Student: The target is an HPr-rel-A system PqqD family peptide chaperone from Sphingomonas: MAPLPHFRAEPYAVHPVIATADDMTLLFHRASGETHLLAAPMPDMLELLGEAPDTAAGLTARLCDRLGIAVDEEAGTVVSHRLAELEAAGLVWRD

The starting antibody Fv, numbered sequentially along each chain, is: VH: QVQLVESGGGLVQPGGSLRLSCAASGLTISRQDMNWVRQAPGKGLEWVSVIFKSGNTNYADSVKGRFTISRHNSKNTLYLEMNSLRPEDTAVYYCARLNKLFKYAMDVWGQGTTVTVSS VL: DIQLTQSPSSLSASVGDRVTITCQASQDIKKFLNWYQQKPGKAPKLLIYDASRLRTGVPSRFSASGSGTDFTFTISSLQPEDIATYYCQHGHFGSSSPVTFGGGTKVEIK

Predicted starting complex, target first:
Amino acid sequence: MAPLPHFRAEPYAVHPVIATADDMTLLFHRASGETHLLAAPMPDMLELLGEAPDTAAGLTARLCDRLGIAVDEEAGTVVSHRLAELEAAGLVWRD
Amino acid sequence: QVQLVESGGGLVQPGGSLRLSCAASGLTISRQDMNWVRQAPGKGLEWVSVIFKSGNTNYADSVKGRFTISRHNSKNTLYLEMNSLRPEDTAVYYCARLNKLFKYAMDVWGQGTTVTVSS
Amino acid sequence: DIQLTQSPSSLSASVGDRVTITCQASQDIKKFLNWYQQKPGKAPKLLIYDASRLRTGVPSRFSASGSGTDFTFTISSLQPEDIATYYCQHGHFGSSSPVTFGGGTKVEIK
């Protein structure tokens, strides 16, 4: 059985945050030179991974706890889709 | 199981007041973005108000200044205080959770409570 | 404020027919659009979120697509239990944006 991948992000201090409004974050990604407009739950996901890397399942549990939402298979599916989007944007990577 | 149960509806005369309650189980009201949505007889869904996790509130123009959304964290209950009621406020009132994980969809709804405003 | 215009307001179709409902936003809302089913006398039920993602337990005959201003909801093969009114909904951006619903589309069997 292969070990599950751990996803990582830089702490927010590494990425200049240009603006926030409720659950929207305008973030400048220094390495790529791109500006990202991130909707919930992506800013929370980046913050959590910046504090400690985790598997998709572990991140789902931490995110659901922060949002006050029950952990279930559907939440895991949504988190996996958001991780793929963040990974494609270069904001998250796996080891 | 997440459940929302509305109560407090009834018949009230124009200009009257009413307070609706929404009791939650399986979720913590103070950690959610909670909404009231109404539906007049034979009509579509109309958003009424939101209280965000932060405590910030917002209202539809049609109710602004007359309705107040609030919550009681230790009772795990959402409220809608309705004043200066008009016949056009007649509707089934639902409470619903706005879920940030699902791009601000309302994934949990109560079954509604009926408010009738008539003389 | 964002307005959502659903079309048609009602339709009748036969069992097995493909049903298409559209929702048009007054401005670019990216993929922040969701779809609900409401059966008579019941609360709305979330079917699709994020413009195209099916909720767990929703039958695969339901689908949706779109981004920006033009969105489509489809029932590939209408079943008797699909008699309902369908609503599109936009969630807010920022602290002051309201939740907005489309006007609804009533679907009936011929």
């Amino acid at each position: 059985m292969a070990p599950l991948p751990h996803f990582r992000a830089e702490p927010y201090a590494v990425h200049p945050v240009i603006a926030t409004a409720d659950d929207m974050t305008l973030l400048f990604h220094r390495a790529s030179g791109e500006t990202h407009l991130l909707a919930a739950p992506m800013p929370d996901m980046l913050e959590l991974l910046g504090e400690a890397p985790d598997t998709a399942a572990g991140l789902t549990a931490r995110l659901c706890d922060r949002l006050g939402i029950a952990v279930d298979e559907e939440a895991g599916t949504v988190v996996s889709h958001r991780l793929a989007e963040l990974e494609a944007a270069g904001l998250v990577w796996r080891d | 199981q997440v459940q929302l149960v509305e109560s407090g509806g009834g018949l009230v005369q124009p200009g009257g007041s009413l307070r609706l309650s929404c009791a939650a189980s399986g979720l913590t009201i103070s950690r959610q973005d909670m909404n009231w949505v109404r539906q007049a007889p034979g009509k579509g869904l109309e958003w009424v108000s939101v209280i965000f996790k932060s405590g910030n509130t917002n209202y539809a123009d049609s109710v602004k200044g007359r309705f107040t959304i609030s919550r009681h964290n230790s009772k795990n209950t959402l409220y809608l205080e309705m004043n200066s009621l008009r016949p056009e406020d007649t509707a089934v009132y639902y409470c619903a959770r706005l879920n940030k994980l699902f791009k601000y969809a309302m994934d949990v709804w109560g079954q509604g409570t009926t408010v009738t405003v008539s003389s | 404020d964002i307005q959502l215009t659903q079309s048609p307001s009602s339709l009748s179709a036969s069992v097995g027919d493909r049903v298409t409902i559209t929702c048009q936003a007054s401005q670019d809302i990216k993929k922040f659009l969701n779809w609900y089913q409401q059966k008579p006398g019941k609360a709305p039920k979330l079917l699709i979120y994020d413009a195209s993602r099916l909720r767990t337990g929703v039958p695969s005959r339901f689908s949706a697509s779109g981004s920006g201003t033009d969105f489509t909801f489809t029932i590939s093969s209408l079943q008797p239990e699909d008699i309902a009114t369908y609503y599109c909904q936009h969630g807010h951006f920022g602290s002051s944006s309201p939740v907005t619903f489309g006007g609804g589309t009533k679907v009936e069997i011929k």

How does it sit?

Tutor: Heavy Leu101 and Phe102, in CDR-H3, cover a largely nonpolar patch around target Val78. The light chain forms salt bridges with target Glu74, Arg82 and Glu85, while heavy Lys100 and Tyr104 meet an acidic target loop at Asp23. However believable, these structures and all the binding effects we discuss are computed, not measured.

Student: What about light arginine 53 and light threonine 56, both to isoleucine?

Tutor: Light Arg53 hydrogen-bonds to target His81 and pairs with Glu85, close to Arg82; light Thr56 touches target Glu74. Predicted affinity is about level, so the template, our running best, stays. Light Ile53 keeps only the His81 packing, while light Ile56 retains a backbone hydrogen bond to target Glu74 and reaches Glu73. Added packing and reduced repulsion may offset the lost polar bonds.

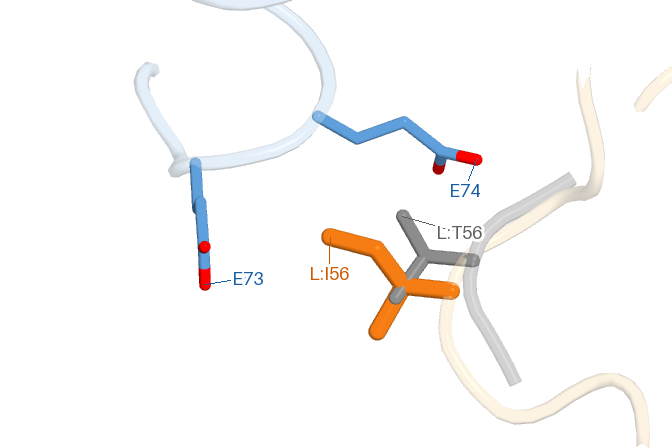
Light threonine 56 to isoleucine beside target Glu73 and Glu74, with the old side chain gray, the new orange and target residues blue. Each close-up shows one of several predicted models, with close polar atoms joined by dashes; the text goes by what most predictions agree on, which may be fewer bonds.

Student: And heavy asparagine 99 to alanine with light arginine 55 to glycine?

Tutor: Heavy Asn99 grazes target Ile69, and light Arg55 forms a salt bridge with target Glu74. The predicted loss is large, and no reliable pose emerges. Removing that bridge is a likely cause, though either mutation could contribute.

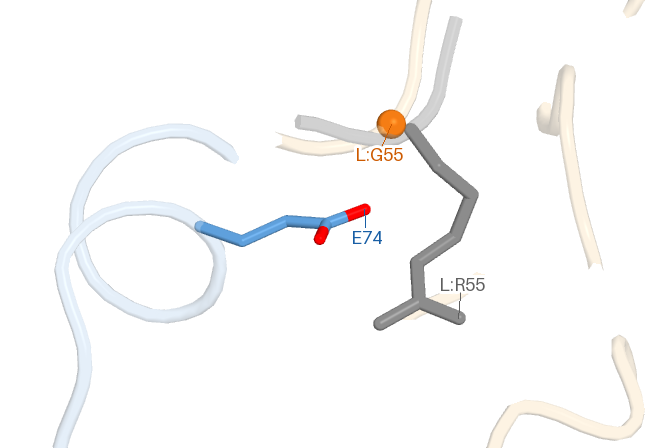
Light arginine 55 to glycine beside target Glu74.

Student: What about heavy leucine 101 to phenylalanine with heavy phenylalanine 102 to serine?

Tutor: The leucine nestles against target Ile69, Ala75 and Val78, and the original phenylalanine against Glu74 and Val78. The calculation strongly disfavors this variant and cannot place it confidently. It may crowd one spot while uncovering the next.

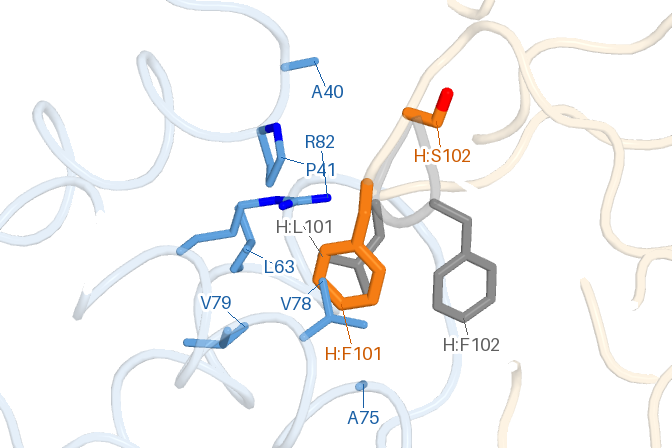
Heavy leucine 101 to phenylalanine and phenylalanine 102 to serine, overlaid on the template's pose near target Ala75, Val78 and Arg82.

Student: Heavy lysine 100 to isoleucine, plus light glycine 94 to asparagine?

Tutor: The lysine pairs with target Asp23 and touches Ala40; the glycine brushes target Asp22. Predicted affinity falls, with the pose uncertain. Losing a positive charge beside the acidic loop could explain it, as could losing glycine's flexibility.

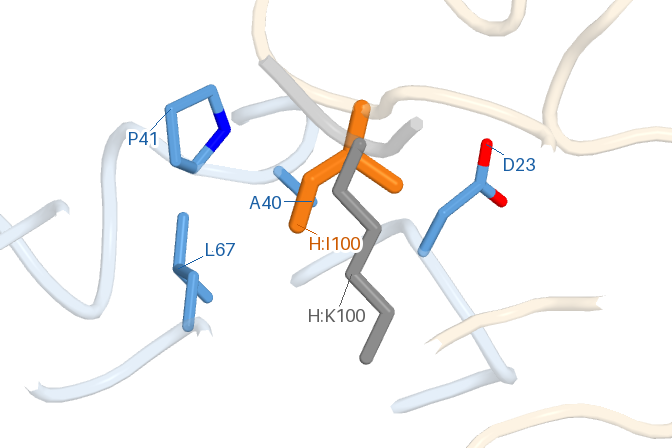
Heavy lysine 100 to isoleucine near target Asp23 and Ala40.

Student: What does light aspartate 50 to threonine do alone?

Tutor: Light Asp50 forms a salt bridge with target Arg82, although acidic Glu85 is nearby. The variant is far inferior by the score and lacks a dependable pose. Neutral threonine cannot replace that charge pair, which apparently outweighs any repulsion from Glu85.

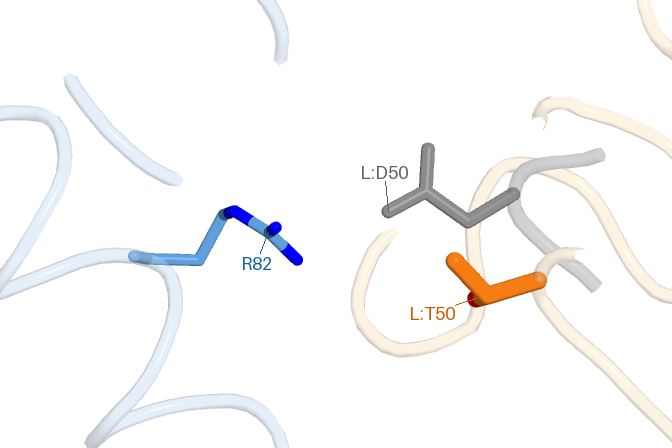
Light aspartate 50 to threonine beside target Arg82.

Student: How about heavy phenylalanine 102 to leucine with light phenylalanine 32 to valine?

Tutor: The heavy ring lies against target Glu74 and Val78, the light ring against target Ala39. Predicted affinity falls sharply, leaving no trustworthy pose. Both replacements remain hydrophobic, so size or flat shape probably matters at one or both sites.

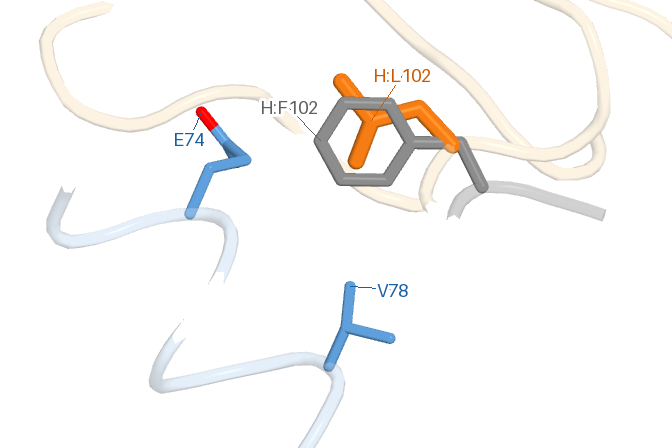
Heavy phenylalanine 102 to leucine beside target Glu74 and Val78.

Student: And heavy glutamine 32 to serine?

Tutor: The glutamine hydrogen-bonds to the backbone of target Gly68. The calculation has no clear preference, so the template stands. Serine hardly reaches Gly68, and packing shifts elsewhere, with heavy Leu101 gaining target Leu67. That hydrogen bond seems dispensable.

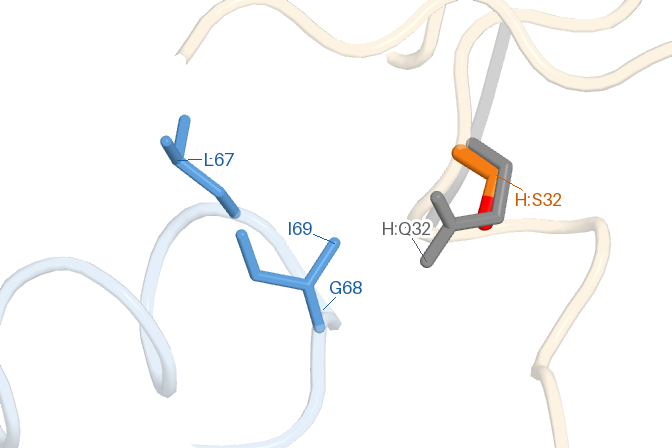
Heavy glutamine 32 to serine near target Leu67, Gly68 and Ile69.

Student: What of heavy leucine 101 to threonine with light tyrosine 49 to phenylalanine?

Tutor: Both original residues touch target Val78, the tyrosine from the framework. This brings a large predicted loss and an unresolved pose. Small, polar threonine plausibly suits the nonpolar patch poorly, but the missing tyrosine hydroxyl may also count.

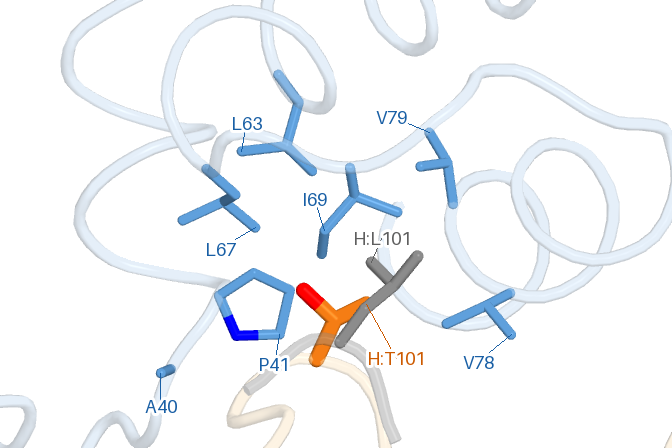
Heavy leucine 101 to threonine, overlaid on the template's pose near target Leu67, Ile69 and Val78.

Student: And heavy leucine 101 to phenylalanine by itself?

Tutor: This again replaces the side chain against target Ile69, Ala75 and Val78. It is heavily disfavored by the calculation, with no convincing placement, even though heavy Phe102 remains. The site appears to need leucine's shape as well as its hydrophobicity.

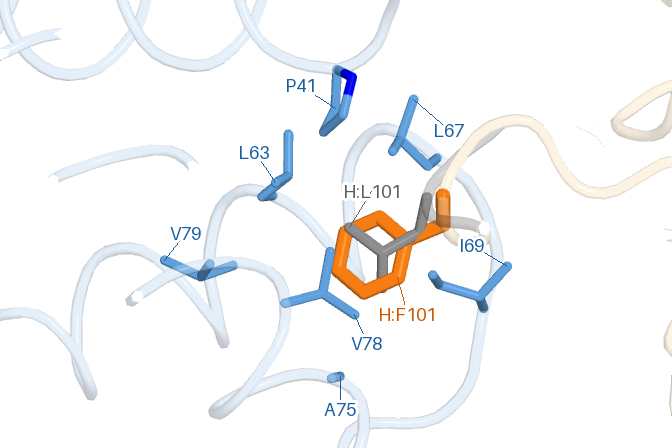
Heavy leucine 101 to phenylalanine among target Pro41, Ile69, Ala75 and Val78.

Student: What about heavy aspartate 33 to serine with heavy tyrosine 104 to arginine?

Tutor: Heavy Asp33 sits near the similarly charged target Asp23, to which heavy Tyr104 hydrogen-bonds. Predicted affinity rises, and this becomes the template. Heavy Ser33 makes no lasting contact, while heavy Arg104 takes over the Asp23 salt bridge from heavy Lys100. Heavy Phe52 and Asn56 now reach target Asp22, though heavy Arg31 loses its bridge to target Asp65. Better charge matching with the acidic loop is the likely reason, but neither mutation can take sole credit.

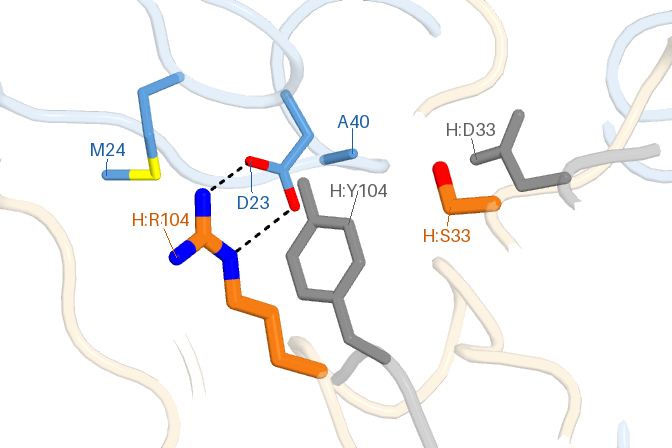
Heavy tyrosine 104 to arginine and aspartate 33 to serine near target Asp23, Met24 and Ala40.

Student: From there, heavy serine 54 to tyrosine with light tyrosine 49 to methionine?

Tutor: Heavy Ser54 skims target Asp22, and light Tyr49 now rests on target Val78 and His81. By the score, the variant is much inferior. The pose shifts: heavy Tyr54 hydrogen-bonds to target Tyr12 and meets Thr20 and Thr25, while light Met49 only grazes target Glu74. Some established polar contacts disappear, so the new ones may come at the expense of overall fit.

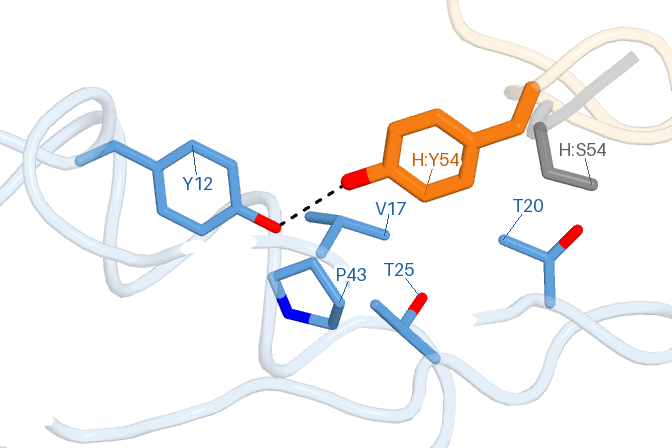
Heavy serine 54 to tyrosine near target Tyr12, Thr20 and Thr25, with the old binder overlaid on the new pose.

Student: Heavy serine 54 and heavy leucine 101, both to threonine?

Tutor: The serine just reaches target Asp22. In this template the leucine contacts target Pro41, Ile69 and Ala75, and its backbone hydrogen-bonds to Arg82. A steep predicted loss follows, without a settled pose. Every variant replacing this leucine has fared similarly, which casts suspicion on heavy Thr101 without isolating it.

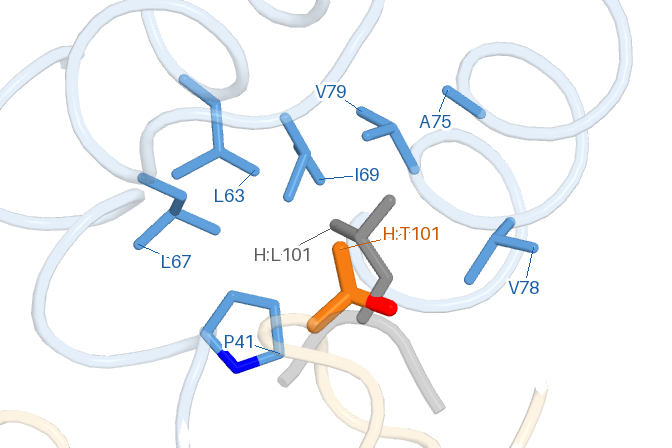
Heavy leucine 101 to threonine, overlaid on the template's pose near target Pro41, Ile69 and Ala75.

Student: What happens with heavy lysine 103 to alanine?

Tutor: The lysine pairs with target Glu85 but lies against Ala39 and positively charged Arg82. The result is a predicted gain, and alanine joins the template. It scarcely touches target Ala40 and Arg82. Heavy Lys100 gains a salt bridge to target Asp44, heavy Leu101 regains target Val78, and light Lys30 meets target Leu37, although some other contacts lapse. Relieving repulsion or crowding at Arg82 seems worth more than the lost bridge.

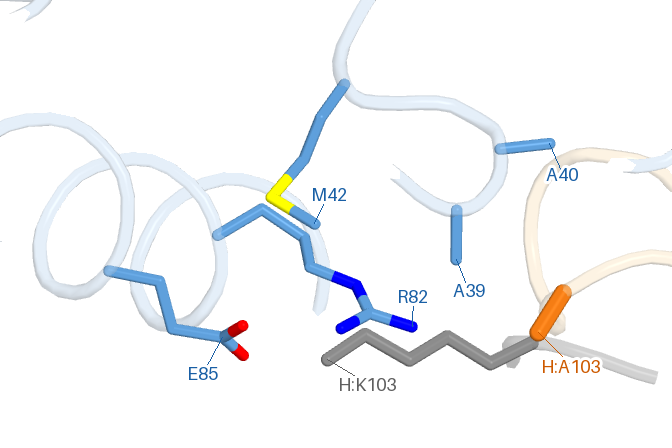
Heavy lysine 103 to alanine near target Ala39, Arg82 and Glu85.

Student: And heavy phenylalanine 102 to leucine with light arginine 53 to glutamine?

Tutor: The ring covers target Glu74 and Val78; the arginine engages target His81 and Glu85. The calculation disfavors this by a wide margin. Heavy Leu102 loses Val78, and light Gln53 keeps His81 but loses the Glu85 bridge. Since an earlier variant gave up that bridge without evident cost, the missing ring is the likelier cause.

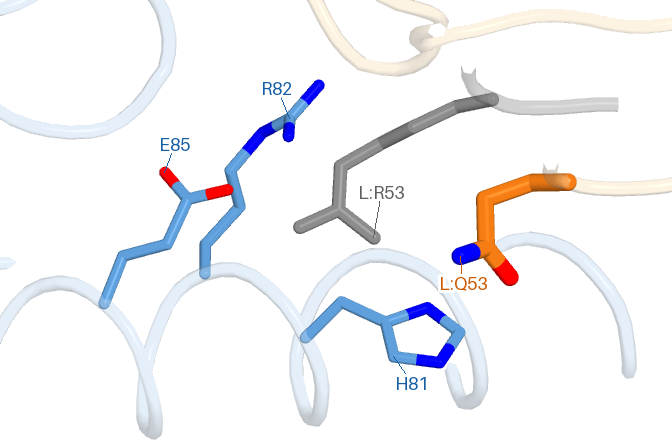
Light arginine 53 to glutamine beside target His81, Arg82 and Glu85.

Student: What about light glycine 94 to serine?

Tutor: Here the glycine only brushes target Ala21. Predicted affinity falls. Serine finds no stable contact, heavy Lys100 loses target Asp44, and light Phe32 loses target Leu37. Direct contacts at this position explain little; perhaps glycine permits a loop shape that serine resists.

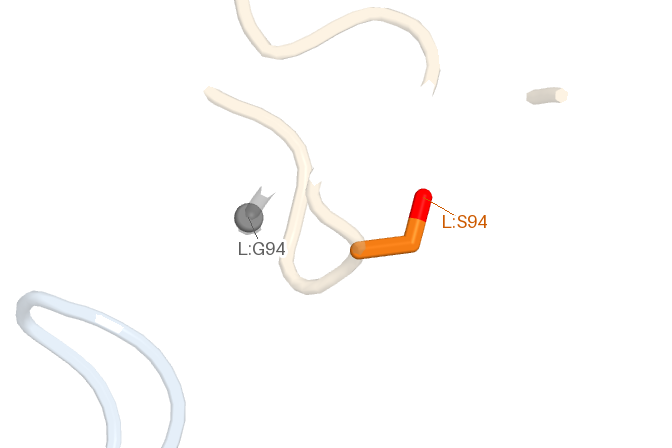
Light glycine 94 to serine, with the old binder overlaid on the new pose and no target residue near enough to draw.

Student: And heavy arginine 31 to lysine together with light glycine 94 to serine?

Tutor: The arginine hydrogen-bonds to the backbone of target Asp65, and the glycine skims target Ala21. This variant is inferior by the score. Heavy Lys31 rests on target Gly68 instead, light Ser94 has no steady partner, and light Arg53 loses its bridge to target Glu85. Serine alone was already disfavored, so the lysine's effect is unclear.

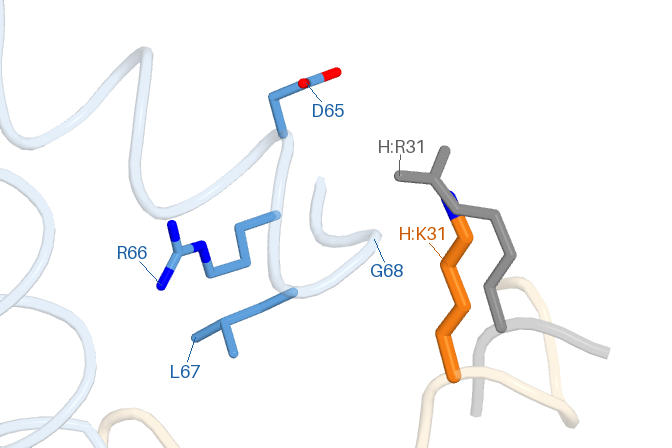
Heavy arginine 31 to lysine near target Asp65 and Gly68.

Student: Which design is best overall?

Tutor: The template carrying heavy aspartate 33 to serine, lysine 103 to alanine and tyrosine 104 to arginine. It shows a large predicted gain over the start, with moderate confidence in the modelled interface.

Its sequence is: VH: QVQLVESGGGLVQPGGSLRLSCAASGLTISRQSMNWVRQAPGKGLEWVSVIFKSGNTNYADSVKGRFTISRHNSKNTLYLEMNSLRPEDTAVYYCARLNKLFARAMDVWGQGTTVTVSS VL: DIQLTQSPSSLSASVGDRVTITCQASQDIKKFLNWYQQKPGKAPKLLIYDASRLRTGVPSRFSASGSGTDFTFTISSLQPEDIATYYCQHGHFGSSSPVTFGGGTKVEIK

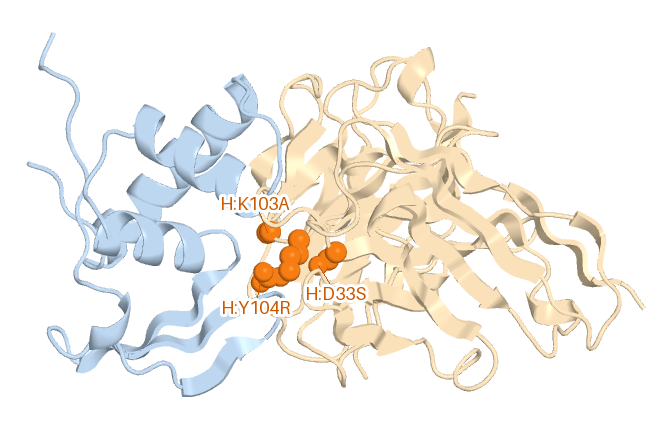
The final complex, with the target pale blue, the binder pale orange and side chains differing from the start as orange spheres.

Student: So what does this target want from a binder?

Tutor: The predictions favor closely fitted hydrophobic side chains over target Ile69, Ala75 and Val78: leucine at heavy 101 and probably an aromatic ring at heavy 102. Around them they favor complementary charges, with light Asp50 facing target Arg82 and, less certainly, light Arg55 facing target Glu74 and heavy Lys100 near target Asp44. At target Asp22 and Asp23, they prefer arginine at heavy 104 combined with neutral serine at heavy 33. Heavy 103 does better small and uncharged, and light 94 as glycine.

They argue against a bulkier or polar residue at heavy 101, a lysine crowding target Arg82, or neutralizing light Asp50. Light Phe32 and Tyr49 are prudent to keep, though neither was changed alone.